Interviewer: The target is the 1,6-anhydro-N-acetylmuramyl-L-alanine amidase AmpD from Gammaproteobacteria.

Target sequence: MHTDQHWLSEASQVPSPNFDDRPDPDDISLLVIHCISLPPGEFGNACIDQLFCNRLNPDEHPYFKEIHQLTVSSHLVIKRSGEIVQYVPFDKRAWHAGQSNYEGRERCNDFSIGIELEGTEAVPYTEAQYLELAAVVKTLLATYPGLSGQRITGHSDIAPGRKTDPGESFDWQKFYCLLGK

Starting nanobody, numbered sequentially: QVQLVESGGGLVQAGGSLRLSCAASGRPISIYAVGWFRQAPGKEREFVAAIGAGGGSTYYADSVKGRFTISRDNAKNTVYLQMNSLKPEDTAVYYCAATAALHLTVGAEEYTYWGQGTQVTVSS

Predicted structure:
């Protein structure tokens, strides 16, 4: 697994229009872990691709009527099977963090990579997801010198009191163990 | 638009129980994350509990963990807050709120729809 012009070699590429330039393209210095499911609690469909590409159909589910106009993205989604989808090249700013702060620095989109795990805050993530997440993060740590094992957070950590993802269902100890191997 | 109406507040002695209801109309409650917030006089509104859309995920403020339970009954279009082992510190106006956020959220600013509130008073 490696990067090619900021695209991950083992990822399916589904380019999103929901990105812009980082203020400093050499400042890639934080990893943010999220979770996502569309509709809530449902997995294994194309709805996340559709949301991130502004193609979510509001008539397919009542939840979509509320959210289909959001202009959001993350760099990666790791599906329940371990399939990796990339929407935004890593040197570009994805729109995943919202109002955020990491160690006193606001606007975490500017300097972070957003990784979504297909899941919920309550349902355990799969073994395949942990293995692929560890492999992806090892690759990114080797590629981007501003990243480190001490600069990996959940969305909840950079938006305390606002966000809860990836939730208590994400086993940080398991992830760090796999990352150390 | 969804409209939210709280009920079930009142006066209760410390150690007692109350069940709050948040009845939704206009849209199915099942498509929303629903949160309970409370505000005591002179204090900021604080998070109490939330339940995710579809009903799986729940989160609780530390001050209420083990004493309060949030649940939903989508057939009745209603979310409940079961409050047990009540303390005088639980005295507040309790608000129900709903949002269609992509993730379960605990921040009041993330919630779009709000009820009018119901008073809970816990006497010692």
């Amino acid at each position: 697994m490696h990067t090619d012009q900021h695209w991950l070699s083992e990822a399916s590429q589904v380019p999103s229009p929901n990105f812009d330039d980082r203020p400093d393209p050499d400042d890639i210095s934080l990893l943010v872990i999220h979770c996502i499911s569309l509709p809530p609690g449902e997995f294994g469909n194309a709805c996340i691709d559709q949301l991130f590409c502004n193609r979510l159909n509001p008539d397919e589910h009542p939840y979509f009527k509320e959210i289909h106009q959001l202009t959001v993205s993350s760099h990666l989604v790791i599906k329940r099977s371990g399939e990796i989808v990339q929407y935004v090249p890593f040197d570009k700013r994805a729109w995943h963090a919202g109002q955020s702060n990491y160690e006193g620095r606001e606007r975490c989109n500017d300097f972070s990579i957003g990784i979504e795990l297909e899941g919920t805050e309550a349902v355990p993530y799969t073994e395949a997801q942990y293995l692929e997440l560890a492999a992806v993060v090892k690759t990114l740590l080797a590629t981007y010198p501003g990243l480190s094992g001490q600069r990996i957070t959940g969305h909840s950590d950079i938006a305390p009191g606002r966000k809860t993802d990836p939730g208590e269902s994400f086993d940080w100890q398991k992830f760090y163990c796999l990352l150390g191997k | 638009q969804v409209q939210l109406v709280e009920s079930g507040g009142g006066l209760v002695q410390a150690g007692g129980s109350l069940r709050l209801s948040c009845a939704a109309s206009g849209r199915p409650i099942s498509i929303y994350a629903v949160g309970w917030f409370r505000q005591a006089p002179g204090k900021e509104r604080e998070f109490v509990a939330a339940i995710g859309a579809g009903g799986g995920s729940t989160y609780y403020a530390d001050s209420v963990k083990g004493r309060f339970t949030i649940s939903r009954d989508n057939a009745k279009n209603t979310v409940y807050l079961q409050m047990n082992s009540l303390k005088p510190e639980d005295t507040a106006v309790y608000y129900c709120a709903a949002t269609a956020a992509l993730h379960l959220t605990v921040g009041a600013e993330e919630y779009t729809y709000w009820g009018q509130g119901t008073q809970v008073t816990v006497s010692s």

Designer: All structures and binding effects here are computed predictions, not measurements.

Interviewer: The first mutant changes the nanobody's Gly107 to Leu and Tyr113 to Lys. The glycine makes a backbone hydrogen bond with the target's Gly161, and the tyrosine grazes the target's Glu66.

Designer: It underperforms the starting design in silico, with no reliable pose. Leucine may restrict a backbone shape that glycine allows, though either edit could be responsible.

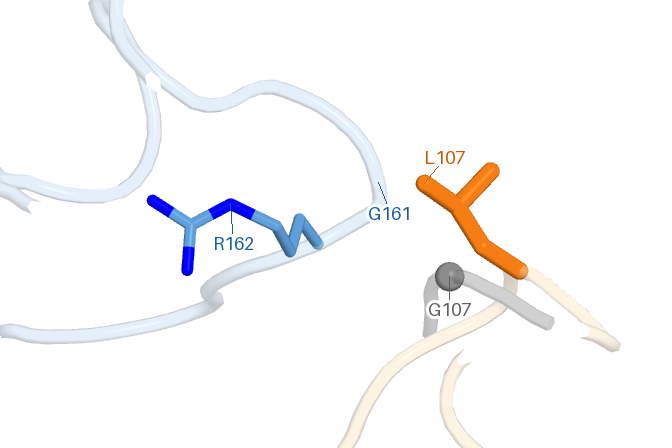
Gly107 to Leu near the target's Gly161 and Arg162, with old side chains gray, new ones orange and target residues blue. The close-ups each come from a single predicted structure, whose polar contacts are dashed; the text counts only contacts that most of the models share.

Interviewer: What about Ser57 to Tyr and Tyr59 to Ser, in CDR2? Ser57 brushes the target's Thr120, Glu121 and Ala122, while Tyr59 rests on its Thr164.

Designer: The modelled interface deteriorates, and the placement is uncertain. Moving the ring may crowd one spot while leaving the other bare.

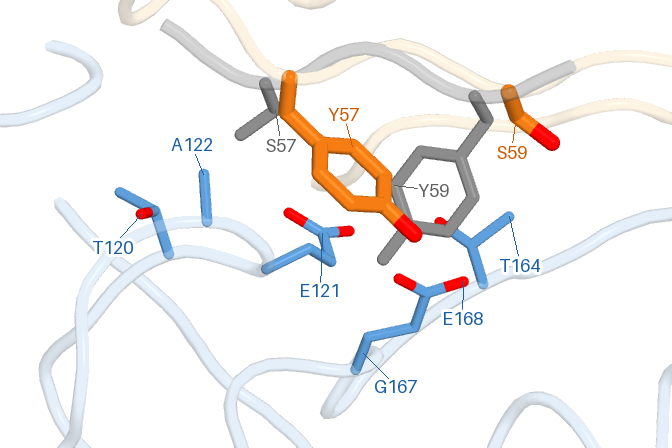
Ser57 to Tyr and Tyr59 to Ser near the target's Glu121, Ala122 and Thr164.

Interviewer: In CDR3, Thr105 to Ser and Glu110 to Asp? Thr105 hydrogen-bonds to the backbone of the target's Arg162, and Glu110 forms salt bridges with that arginine and Lys163.

Designer: This is expected to be a weaker binder, without a dependable pose. Both edits keep their functional groups, so the contacts offer no clear explanation.

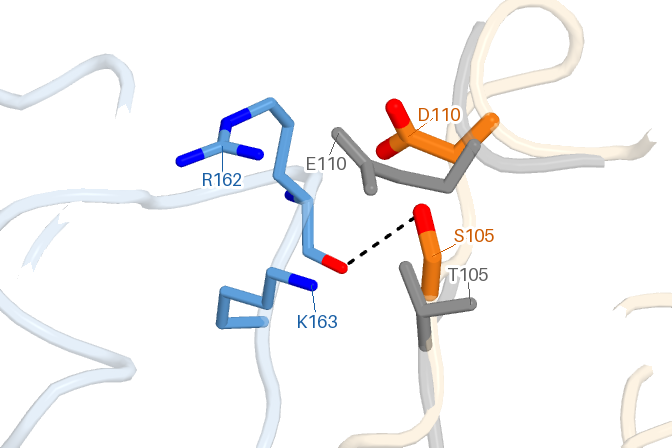
Glu110 to Asp and Thr105 to Ser beside the target's Arg162 and Lys163.

Interviewer: Take Ala101 to Val, Glu109 to Gln and Glu110 to Arg. Ala101's backbone bonds to the target's Tyr63. Both glutamates pair with the target's Arg162, and Glu110 also with Lys163.

Designer: Predicted binding diminishes sharply, and no convincing complex forms. Removing two acids and adding a base probably turns attraction to that positive patch into repulsion.

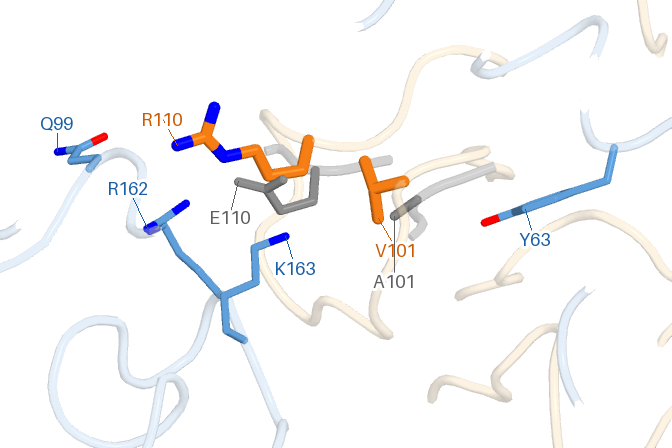
Glu110 to Arg and Ala101 to Val with the target's Tyr63, Arg162 and Lys163.

Interviewer: And Leu102 to Phe with Thr105 to Trp? Leu102 sits against the target's Leu51 and Leu70, with a backbone bond to Tyr63. Thr105 bonds to the target's Arg162.

Designer: That underperforms badly in silico and finds no settled position. The rings may be too bulky, and tryptophan lacks threonine's hydroxyl.

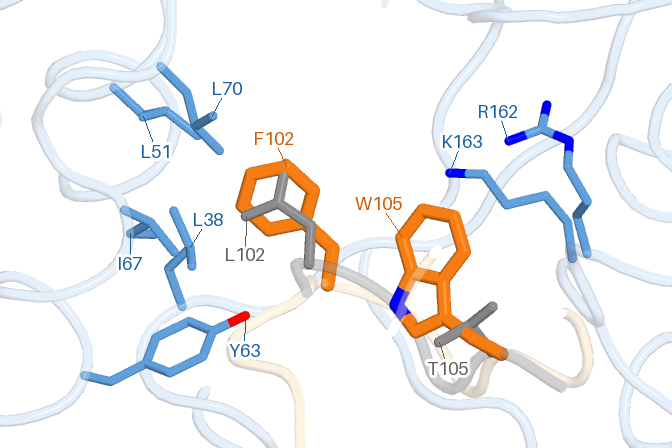
Leu102 to Phe and Thr105 to Trp with the target's Leu51, Leu70 and Arg162.

Interviewer: How about Ser57 to Asn, His103 to Arg and Leu104 to Phe? On the target, Ser57 skims residues 120 to 122, His103 bonds to Cys35's backbone and touches Asp165, and Leu104's backbone bonds to Glu121 and Thr164.

Designer: The modelled interface improves, making this the parent. Arg103 hydrogen-bonds to the target's His34 and forms salt bridges with Glu116 and Asp165. Asn57 lies against the target's Glu121 and Ala122, and Phe104 against Glu121 and Thr164. Leu102 gains the target's Ile36, while Gly107 loses its backbone bond. A long positive side chain plausibly suits those acids, but no edit is isolated.

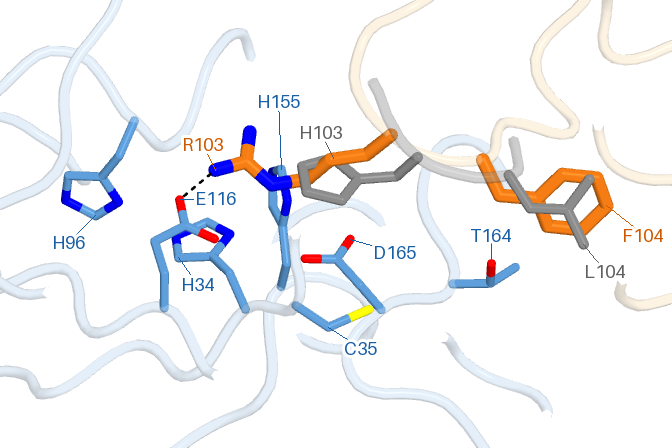
His103 to Arg and Leu104 to Phe with the target's His34, Glu116, Thr164 and Asp165.

Interviewer: From that parent, Arg27 to Lys, Phe104 to Arg and Gly107 to Asn? Arg27 pairs with the target's Glu66, Phe104 leans on its Glu121 and Thr164, and Gly107 just reaches its Gly161 and Arg162.

Designer: A much weaker binder is expected, with no trustworthy pose. Position 104 may prefer a nonpolar side chain, and glycine's flexibility may still matter.

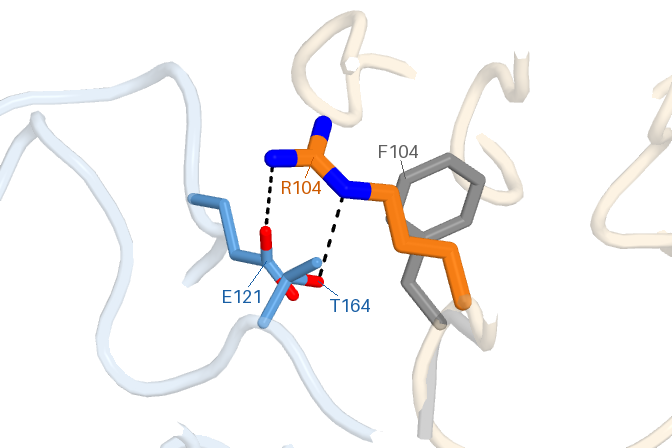
Phe104 to Arg beside the target's Glu121 and Thr164.

Interviewer: What happens with Leu102 to Phe and Arg103 to Ala? Leu102 nestles among the target's Ile36, Leu38 and Leu51, and Arg103 engages its His34, Glu116 and Asp165.

Designer: The modelled interface deteriorates severely, leaving the pose unresolved. Alanine cannot make the salt bridges, and phenylalanine, now in two losing mutants, may fit the hydrophobic patch poorly.

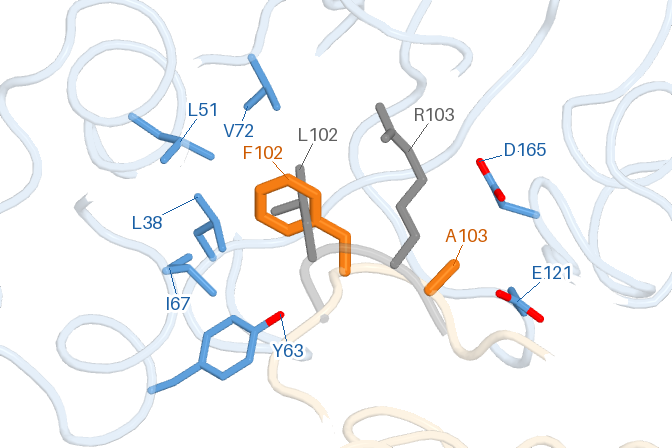
Leu102 to Phe and Arg103 to Ala with the target's Leu38, Leu51 and Asp165.

Interviewer: Consider Val106 to Ile and Glu110 to Asp. Val106 contacts the target's Gly161, Arg162 and Thr164, sharing a backbone bond with Arg162. Glu110 bridges to the target's Arg162 and Lys163.

Designer: The pair is predicted to boost binding and carries forward. Both positions keep their contacts, Ala100's backbone gains a bond to the target's Tyr63, and Thr105 now touches its Lys163. Isoleucine may fill the space better. Aspartate is tolerated here, which casts suspicion on serine at 105 in the earlier pairing, though the parent differs.

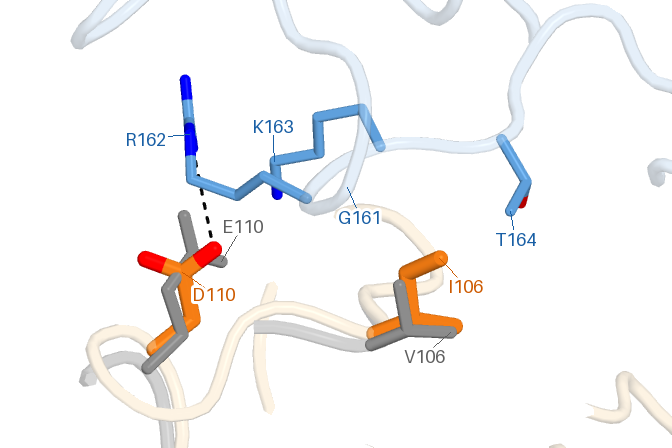
Val106 to Ile and Glu110 to Asp with the target's Gly161, Arg162, Lys163 and Thr164.

Interviewer: Then Ala100 to Val, Asp110 to Glu and Tyr113 to Phe? Ala100 touches the target's Tyr63 and Glu66, bonding to Tyr63 through its backbone. Asp110 holds both salt bridges, and Tyr113 hydrogen-bonds to the target's Glu66.

Designer: This mutant outperforms the parent in silico and replaces it. Val100 keeps the packing without the backbone bond, Glu110 keeps both bridges, and Phe113 has no lasting contact. Asn57 gains a hydrogen bond to the target's Glu121, and framework Lys65 a salt bridge to its Glu168. Meanwhile Tyr32 lets go of the target's Glu66, and Thr105 of its Lys163. Valine may pack more fully, but these trades leave the cause unclear.

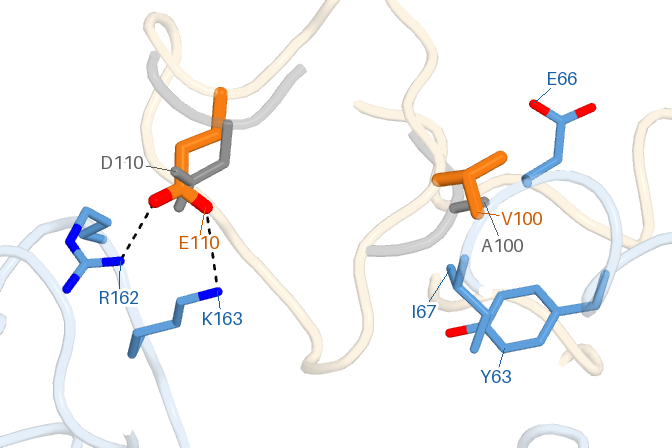
Ala100 to Val and Asp110 to Glu with the target's Tyr63, Glu66, Arg162 and Lys163.

Interviewer: Ala53 to Pro and Phe104 to Tyr? Ala53 meets the target's Pro40, and Phe104 its Glu121 and Thr164.

Designer: Binding is predicted to diminish greatly, and no firm pose emerges. Proline could distort CDR2, or the added hydroxyl could lack room.

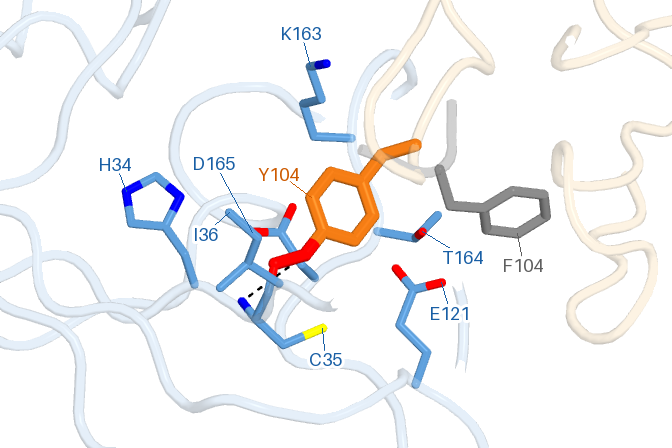
Phe104 to Tyr with the target's Glu121, Thr164 and Asp165.

Interviewer: What of Asn57 to Asp and Ala101 to Val? Asn57 hydrogen-bonds to the target's Glu121, and Ala101's backbone to its Tyr63.

Designer: This is expected to be a stronger binder and becomes the parent. Asp57 bonds to the backbone of the target's Glu121 and Ala122, which may offset having Glu121's like charge nearby. Val101 keeps its bond, and Arg103's backbone gains one to the target's Lys163. Valine's acceptance here suggests the charge changes drove its earlier mutant's loss.

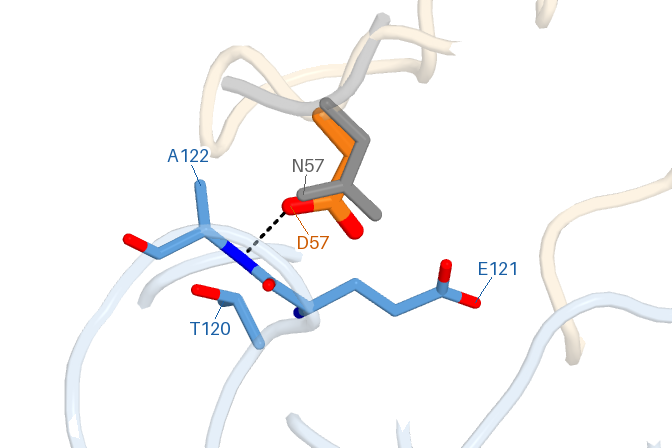
Asn57 to Asp beside the target's Thr120, Glu121 and Ala122.

Interviewer: And Phe104 to Glu with Ile106 to Tyr? Phe104 now only skirts the target's Glu121 and residues 162 to 164, while Ile106 lies on its Gly161, Arg162 and Thr164.

Designer: It underperforms heavily in silico, with no credible placement. Glutamate may be repelled by the target's Glu121, and tyrosine may be too large at 106.

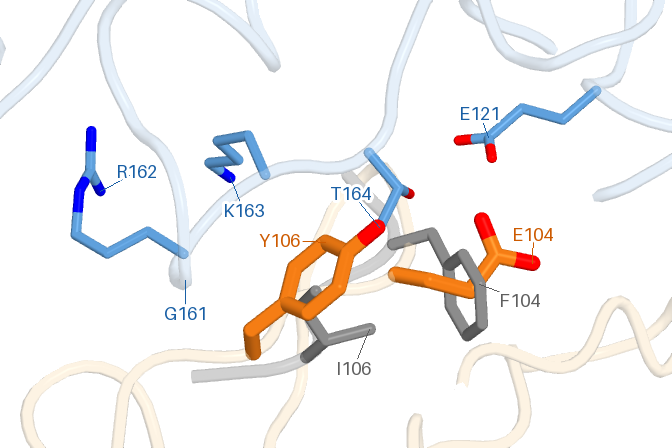
Phe104 to Glu and Ile106 to Tyr with the target's Glu121, Gly161, Arg162 and Thr164.

Interviewer: How do Asp57 to His, Val100 to Trp and Ile106 to Gln fare? On the target, Asp57 bonds to the Glu121 and Ala122 backbone, Val100 covers Tyr63 and Glu66, and Ile106 contacts Gly161, Arg162 and Thr164.

Designer: The modelled interface deteriorates markedly, and the pose is doubtful. Rings may crowd positions 57 and 100, while glutamine gives up a branched nonpolar surface.

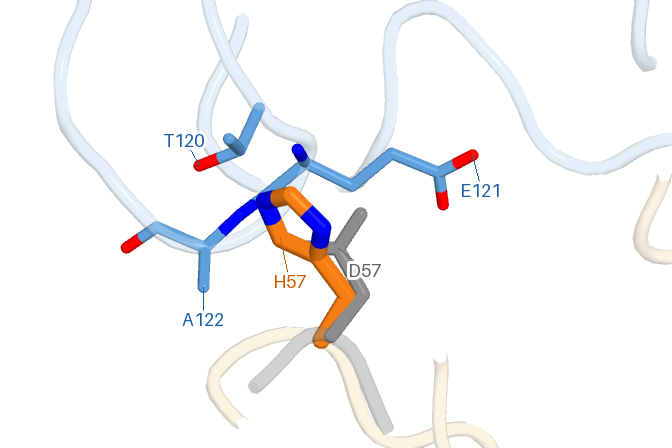
Asp57 to His, laid onto the parent's pose, near the target's Thr120, Glu121 and Ala122.

Interviewer: Phe104 to His and Glu110 to Asn? Phe104 lightly touches the target around Glu121 and Thr164, and Glu110 pairs with the target's Arg162 and Lys163.

Designer: Expect a far weaker binder, with no assured pose. Asparagine resembles the tolerated aspartate but lacks its charge, so lost salt bridges are a likely cause. Histidine's polarity may contribute.

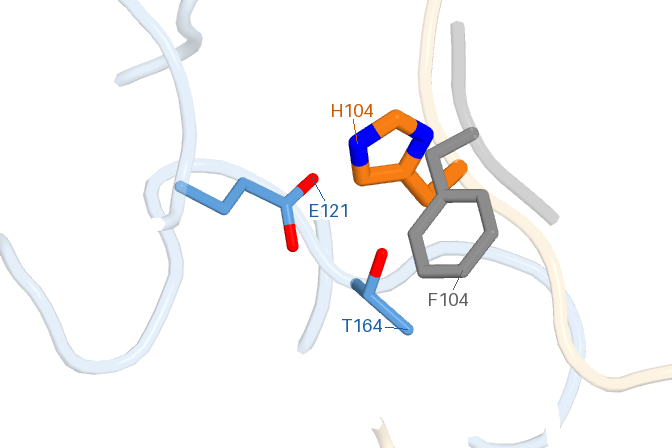
Phe104 to His beside the target's Glu121 and Thr164.

Interviewer: And Arg103 to Phe with Thr105 to Ser? Arg103 pairs with the target's Glu116 and contacts its His34, Cys35 and Lys163. Thr105 bonds to the target's Arg162 backbone.

Designer: These are predicted to diminish binding steeply, and the complex is poorly defined. Phenylalanine cannot replace arginine's charge or side-chain hydrogen bonds, and threonine's methyl may help shape the loop.

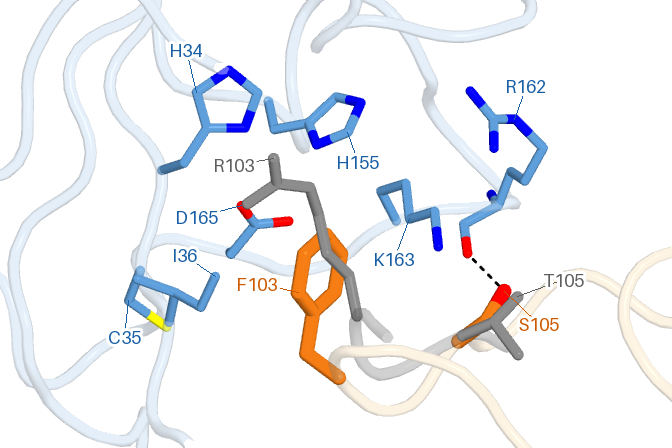
Arg103 to Phe and Thr105 to Ser with the target's His34, Cys35, Arg162 and Lys163.

Interviewer: Which design is best overall?

Designer: The parent carrying Asp57, Val100, Val101, Arg103, Phe104, Ile106 and Phe113, with Glu110 restored. It far outperforms the start in silico, and its interface is confidently predicted.

Final sequence: QVQLVESGGGLVQAGGSLRLSCAASGRPISIYAVGWFRQAPGKEREFVAAIGAGGGDTYYADSVKGRFTISRDNAKNTVYLQMNSLKPEDTAVYYCAATVVLRFTIGAEEYTFWGQGTQVTVSS

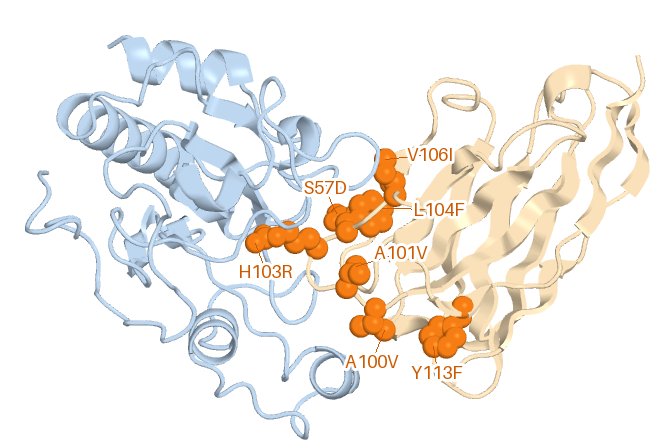
The final complex, with the target pale blue, the nanobody pale orange and side chains that differ from the start as orange spheres.

Interviewer: So what does this target want?

Designer: The predictions favor an interface carried by CDR3: arginine at 103 reaching the target's Glu116 and His34, and an acid at 110 facing its Arg162 and Lys163. They favor leucine at 102 against the target's Ile36, Leu38 and Leu51, valines at 100 and 101 by its Tyr63, and threonine at 105 and isoleucine at 106 along its Arg162. Position 104 appears to want a nonpolar side chain, and 57 a small hydrogen-bonding one beside the target's Glu121. Arg27, Ala53, Tyr59 and Lys65 add supporting contacts.

Since edits always come in groups, individual preferences remain inferences. The predictions argue against losing the charge at 103 or 110, polar groups at 104, replacing Thr105 or Gly107, and rings at 57, 100, 102 or 106.